Designing a minibinder against LptE

The binder covers a patch of LptE, an LPS-assembly lipoprotein from Aquificota, made up of one face of a helix and the strand and loops beside it. Nonpolar side chains lie along this patch, with charged ones around its edge.

Target sequence: MPSPAPKFCGPQEKALTKILTTLLVVITTLGCGYRLAGRGPNPAQVDLKGKSISIHILKNDTGEPDVEYIITTALISELIRTPQVQVVRRDKYADYILEGNVTKYHKEVLSMDYRGTAQYYRLVVTIKLRIQDPSSGKTIKLGSFSEDAEFHMASDVELSKAREREALKRISQELAQRLSASLL

Starting binder: SEIEKKIDVEKMIKEGKSVEQIILEMLKIAREFIKDGKIELEYDEKKNEIIVKKEDGKSLIPLGKNPEESGEIAEVAAINIEQIIEEAN

The two are predicted to dock like this:
Amino acid sequence: MPSPAPKFCGPQEKALTKILTTLLVVITTLGCGYRLAGRGPNPAQVDLKGKSISIHILKNDTGEPDVEYIITTALISELIRTPQVQVVRRDKYADYILEGNVTKYHKEVLSMDYRGTAQYYRLVVTIKLRIQDPSSGKTIKLGSFSEDAEFHMASDVELSKAREREALKRISQELAQRLSASLL
Amino acid sequence: SEIEKKIDVEKMIKEGKSVEQIILEMLKIAREFIKDGKIELEYDEKKNEIIVKKEDGKSLIPLGKNPEESGEIAEVAAINIEQIIEEAN
Repeated sequence: MPSPAPKFCGPQEKALTKILTTLLVVITTLGCGYRLAGRGPNPAQVDLKGKSISIHILKNDTGEPDVEYIITTALISELIRTPQVQVVRRDKYADYILEGNVTKYHKEVLSMDYRGTAQYYRLVVTIKLRIQDPSSGKTIKLGSFSEDAEFHMASDVELSKAREREALKRISQELAQRLSASLL
Repeated sequence: SEIEKKIDVEKMIKEGKSVEQIILEMLKIAREFIKDGKIELEYDEKKNEIIVKKEDGKSLIPLGKNPEESGEIAEVAAINIEQIIEEAN
């Protein structure tokens, strides 16, 4: 077999490759830095890593009873599972305080049977959240979070209510995950 | 603030108490902090809910049923109950 050495990368190819690689790294780093300068892993509002937070029960501005407890439970459960933050029960031990409102609880008809009876609904739930910083007195508005889930109506009223409740639990878990992602 | 010192969820878990036992003990402790009967706390075992009865109505706090999440379930319940009592007082 003839020597394959002439096919080996020459000095000019090595230098060009290093320059291109360095430029690519610089562009990637600058682009990432520019895009993230005001948007780090936490959306630049509050960095909760290594901090404590207390969670207030959401105020229920809707006509649907008990929604605030289902949603608040999901928020607390998500943050308890998050090792980067510490959930505390009292405001005086908290670096930050999470507050909010349930602002929308709405069912949309997705489909009907041939008699015009609703068969599928989309449940839409919106919450509005904010972070209080007791040491500075500042309130950081996190904005509104909205999620939806579908459920199928049953002829049995109790089964229909159970399906709606399960849809709300799924929505609550999604809202909680979005909160966690926005704070970490 | 005295209520959170008396409700020690971690200790009750280490003692091997079930979620139901922890909830019942928590409610027993919490009732000591209710002023003038302004609220009543009950546990509905069949639905696995805490019932909060007030003058203007009642509220239902659902609990998780997964025994592997017992500490989380109890801590969530503690947070809700303590805040409800604080707001009533």

All structures and outcomes here are computed, not measured, so any effect on binding is a prediction. Each step makes swaps in the binder and compares the result with the parent, the best design up to that point. Residues belong to the binder unless marked as the target's.

1. Q: What does I7D/Q83S do? A: It is disfavored by the calculation. In the parent, I7 makes a backbone hydrogen bond to target R89, while Q83 lies against target H56 and I57 and bonds to the backbone of target I55 and I57. Serine may be too short to do likewise, but the variant has no reliable pose to inspect.

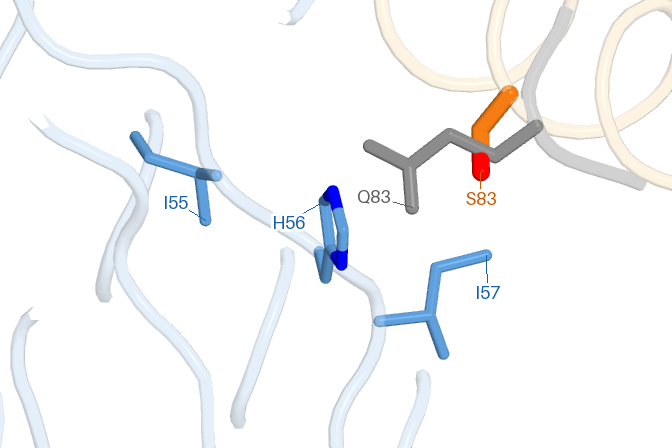
Q83S beside target I55, H56 and I57, with the old side chain gray, the new one orange and target residues blue. Dashes in these pictures mark polar contacts in a single prediction; the text counts only contacts that most of the models share.

2. Q: How does V19K/N80M fare? A: The calculation favors it, and it becomes the parent. N80 only grazes the target, whereas M80 nestles against target I57, Y69, T72, T73 and I76, a mostly nonpolar site that plausibly suits a flexible, oily chain. V19 has no lasting contact; K19 touches target T73 and hydrogen-bonds to target S77, though near the like-charged target R81. The binder shifts, gaining helix 2 contacts through E20 and L24 and losing those of E4 with target R90 and I7 with target R89.

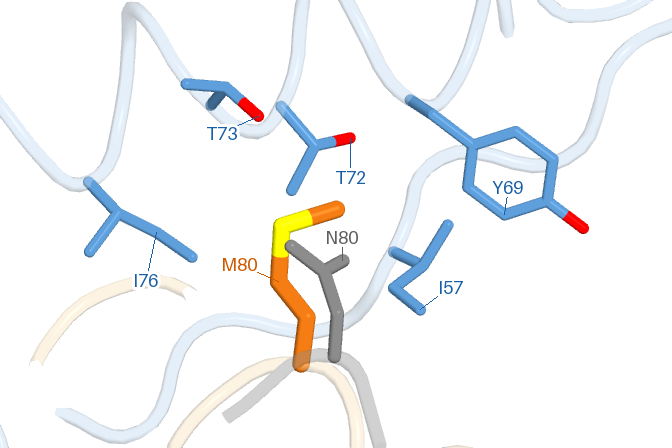
N80M with target I57, Y69, T72, T73 and I76.

3. Q: What about I79E/Q83L? A: This pair is strongly disfavored, and no dependable pose emerges. The parent's I79 rests on target I76 and I80, probably poor company for a charge. Leucine also cannot make Q83's hydrogen bonds, now to target H56 and the backbone of target R89.

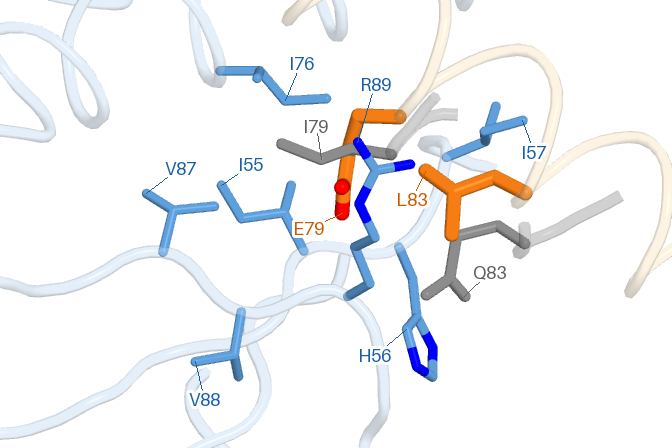
Q83L and I79E near target H56, I57, I76 and R89.

4. Q: Where does E42Y/M80T lead? A: To a design the calculation strongly disfavors. Position 42, on strand 1, has no stable contact either way. T80 merely brushes the site that methionine fills, suggesting it is too short. The binder moves, and K19 loses its bond to target S77.

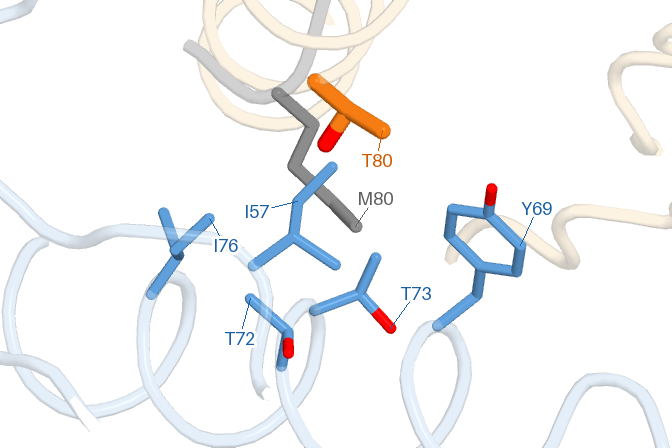
M80T with target I57, Y69, T72, T73 and I76.

5. Q: And E72Y/I79K? A: The calculation strongly disfavors it and finds no trustworthy pose. Both swaps lie on helix 3. E72 hydrogen-bonds to target S77 and forms a salt bridge with target R81, which neutral tyrosine cannot reproduce. Lysine at 79 would bring a charge to target I76 and I80. Either could be responsible.

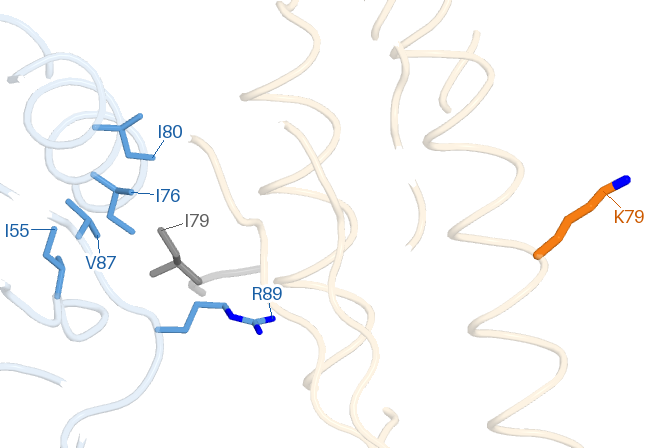
I79K laid onto the parent's pose, near target I76, I80 and R89.

6. Q: What comes of L27E/L41M? A: It is disfavored. L27, on helix 2, leans on target Y69, while glutamate hardly reaches the ring, so lost nonpolar packing may contribute. Position 41 also loses its backbone bond to target R89, and Q83 its bond to target H56.

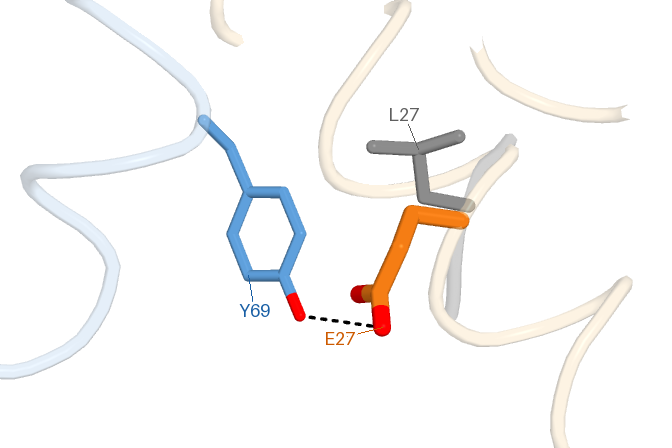
L27E beside target Y69.

7. Q: How is E75Q/I84L judged? A: It is favored by the calculation, and both swaps carry forward. Position 75 still touches target I80, and position 84 still touches target I57. Removing a charge beside isoleucine might help, but the unchanged contacts do not explain the gain.

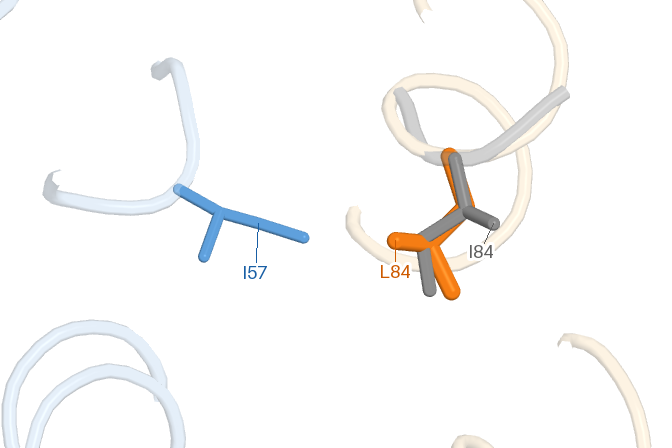
I84L beside target I57.

8. Q: What happens with E20K/I23W? A: The variant is strongly disfavored and has no reliable pose. In the parent's helix 2, E20 lies against target T73 and K169, and I23 skims target T73. Lysine might repel target K169, or tryptophan might crowd the interface.

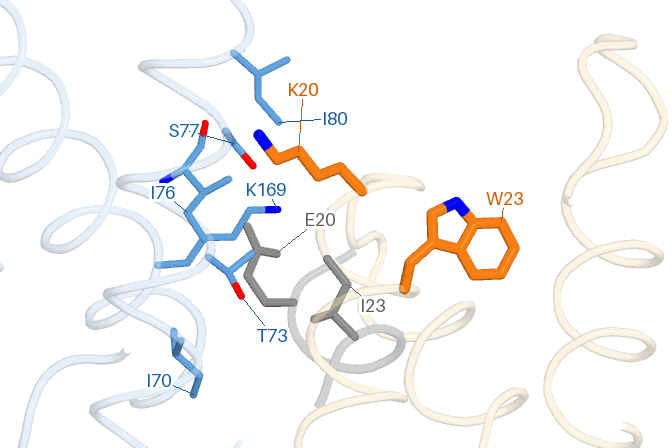
E20K and I23W laid onto the parent's pose, near target I70, T73 and K169.

9. Q: What does E20Y/Q21T change? A: The calculation rates it about level with the parent, which stays. Y20 adds target I70 and A74 to glutamate's contacts, and position 21 goes from no steady partner to grazing target K169. S18 gains a bond to target K169, but M80 leaves target T73 and E82 stops packing against target R89, perhaps offsetting the gains.

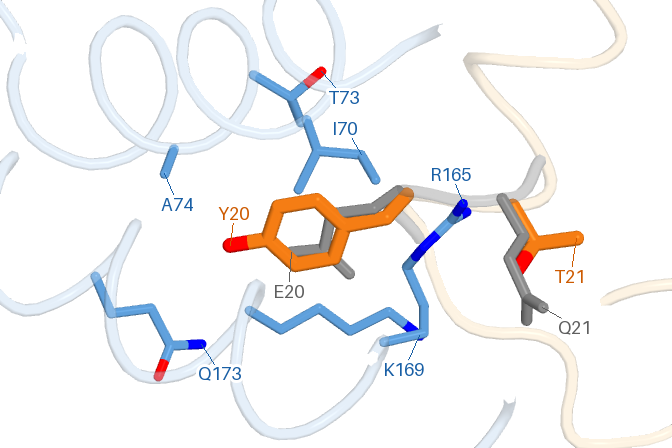
E20Y and Q21T near target I70, T73, A74 and K169.

10. Q: How about E20Y/Q83L? A: This combination is strongly disfavored. Y20 makes the same contacts as in step 9, so suspicion falls on L83. It keeps glutamine's packing against target H56 and I57 but loses the hydrogen bond to the backbone of target R89, suggesting that this position needs a polar tip.

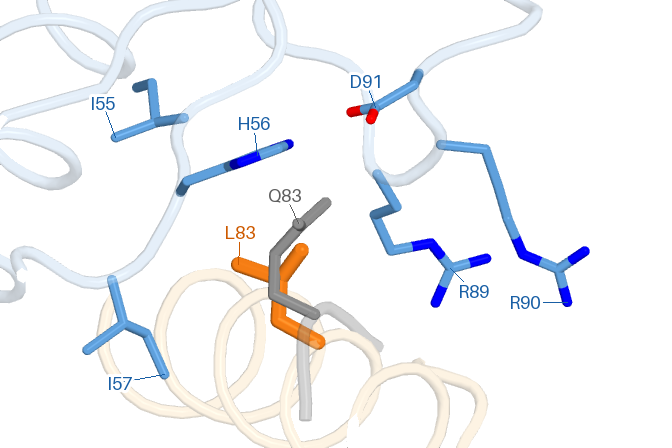
Q83L with target H56, I57 and R89.

11. Q: What follows from E20D/V76L? A: The calculation disfavors it. The shorter D20 loses target T73 and scarcely meets target K169. V76 sits on target T73 and I76; leucine trades target T73 for target S77 and I80, and M80 loses target T73 too. The larger side chain may disturb the fit between the helices.

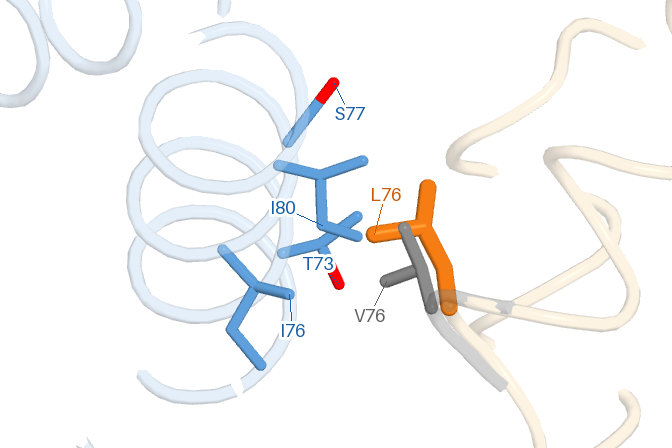
V76L with target T73, I76, S77 and I80.

12. Q: How does Q21Y/I23V compare? A: It is neither favored nor disfavored, and the parent stays. Unlike Q21, Y21 reaches target I70 and R165, bonding to the latter's backbone, and V23 sits more firmly on target T73 than I23 does. Q83, however, loses its bond to the backbone of target R89, which may cancel any benefit.

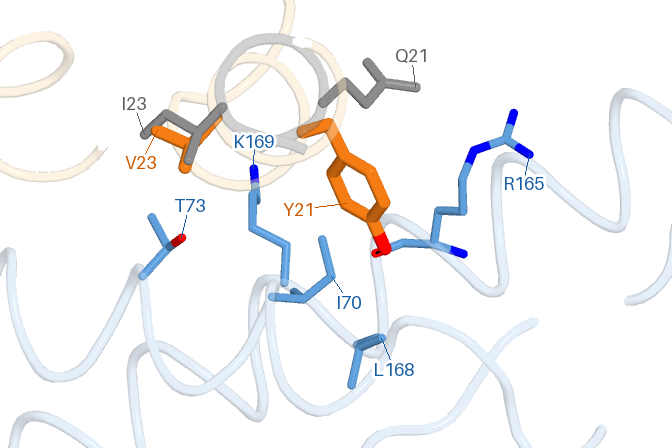
Q21Y and I23V near target I70, T73 and R165.

13. Q: What results from I79Y/M80F? A: A design strongly disfavored by the calculation. Y79 keeps isoleucine's contacts with target I76, V87 and R89, adds target I55 and V88, and bonds to the backbone of target V88. Yet F80 loses target T73, L84 leaves target I57, and Q83 switches backbone partners from target R89 to target I55 and I57. Two rings may be too bulky here, despite the added contacts.

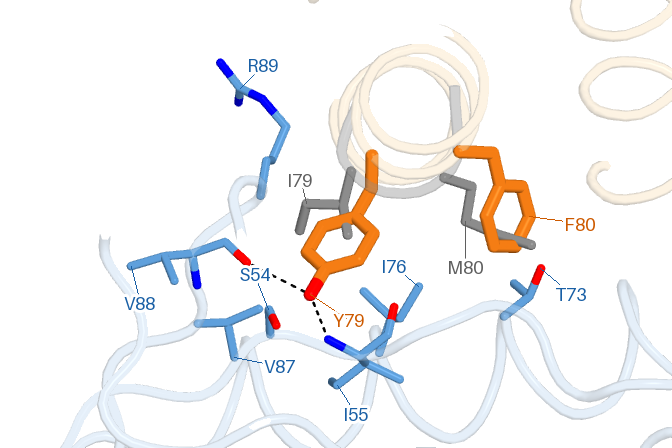
I79Y and M80F near target I55, T73, I76, V88 and R89.

14. Q: What does I39S/S59V bring? A: The calculation favors it, making it the new parent. Neither loop position 39 nor strand position 59 holds a target contact before or after, although Q83 gains packing against target I55. Valine suits strands and serine suits loops, so the effect may be indirect; the contacts leave it largely unexplained.

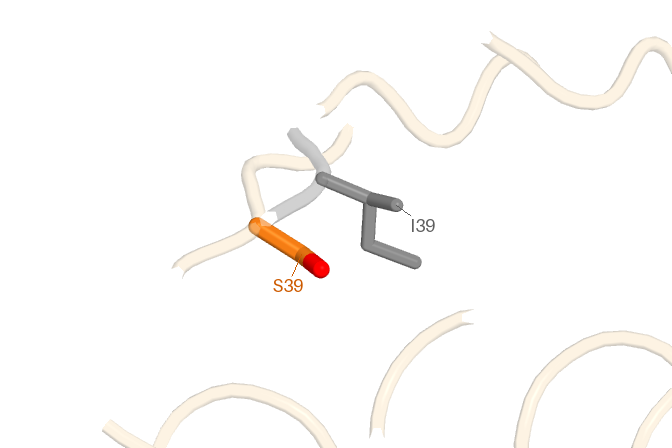
I39S, with no target residue close enough to draw.

15. Q: And K19I/M80L? A: The outcome is about unchanged, so the parent is kept. I19 touches target T73, giving up lysine's bond to target S77 but also its closeness to the positive target R81. L80 retains only target I57 and I76. Helix 2 gains packing on target I70 and T73, which may compensate, while K28 loses its salt bridge to target D66.

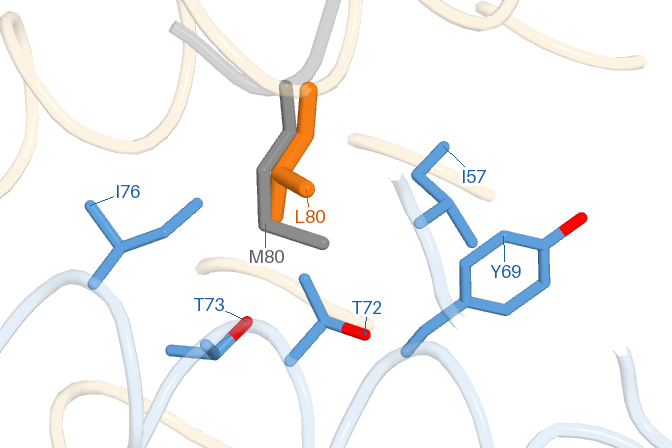
M80L with target I57, Y69, T72, T73 and I76.

16. Q: How does L27N/V76A turn out? A: It is strongly disfavored. N27 gives up leucine's contact with target Y69, and A76 keeps target I76 but loses target T73. K19 and E72 both lose their bonds to target S77. Thinner nonpolar packing on both helices is a likely cause.

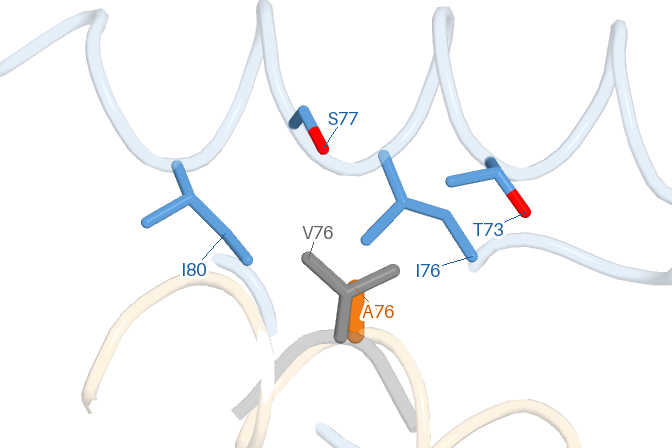
V76A with target T73, I76, S77 and I80.

17. Q: What is the effect of E20R/V76Y? A: The calculation strongly disfavors it. R20 touches target I70 but replaces a salt bridge to target K169 with like charges side by side. Y76 moves off target T73 onto target S77 and I80, bonding to the serine while K19 and E72 lose their bonds to it. Repulsion and crowding may both contribute.

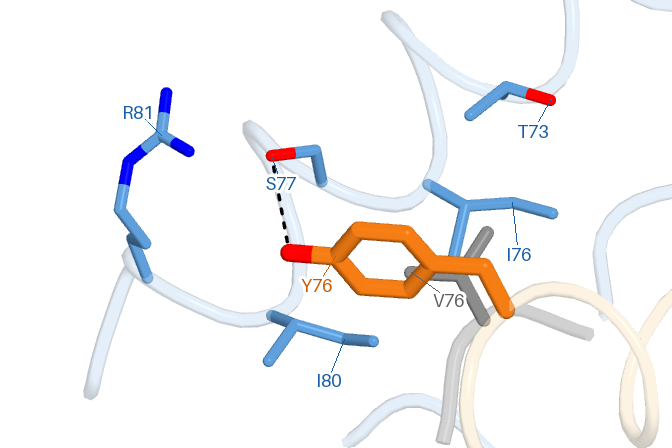
V76Y with target T73, I76, S77, I80 and R81.

The best design comes from step 14 and carries V19K/I39S/S59V/E75Q/N80M/I84L. The calculation strongly favors it over the start, and its predicted interface is confident.

Final binder: SEIEKKIDVEKMIKEGKSKEQIILEMLKIAREFIKDGKSELEYDEKKNEIIVKKEDGKVLIPLGKNPEESGEIAQVAAIMIEQLIEEAN

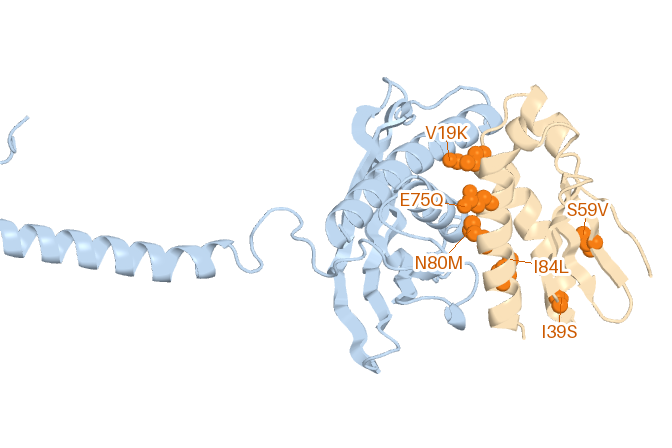
The final complex, target pale blue and binder pale orange, with side chains that differ from the start as orange spheres.

What does this target want? Because the swaps come in pairs, preferences at single positions are inferences. The predictions favor a nonpolar center on helix 3: V76 against target T73 and I76, I79 against target I76 and R89, L84 against target I57, and M80 between target I57, Y69 and I76. Leucine at 80 is tolerated alongside K19I. On helix 2, L24 and L27 cover target Y69.

Around this center, the favored design has Q83 hydrogen-bonding to target H56 and the backbone of target R89, and K19 and E72 bonding to target S77. Its salt bridges join E20 to target K169, K28 to target D66, E72 to target R81, and E82 to target R89 and R90.

The predictions argue against charges at 79, rings at both 79 and 80, threonine at 80, larger or smaller residues at 76, polar residues at 27, positive charge at 20, and serine or leucine at 83. They favor a close fit with matched chemistry over simply adding contacts.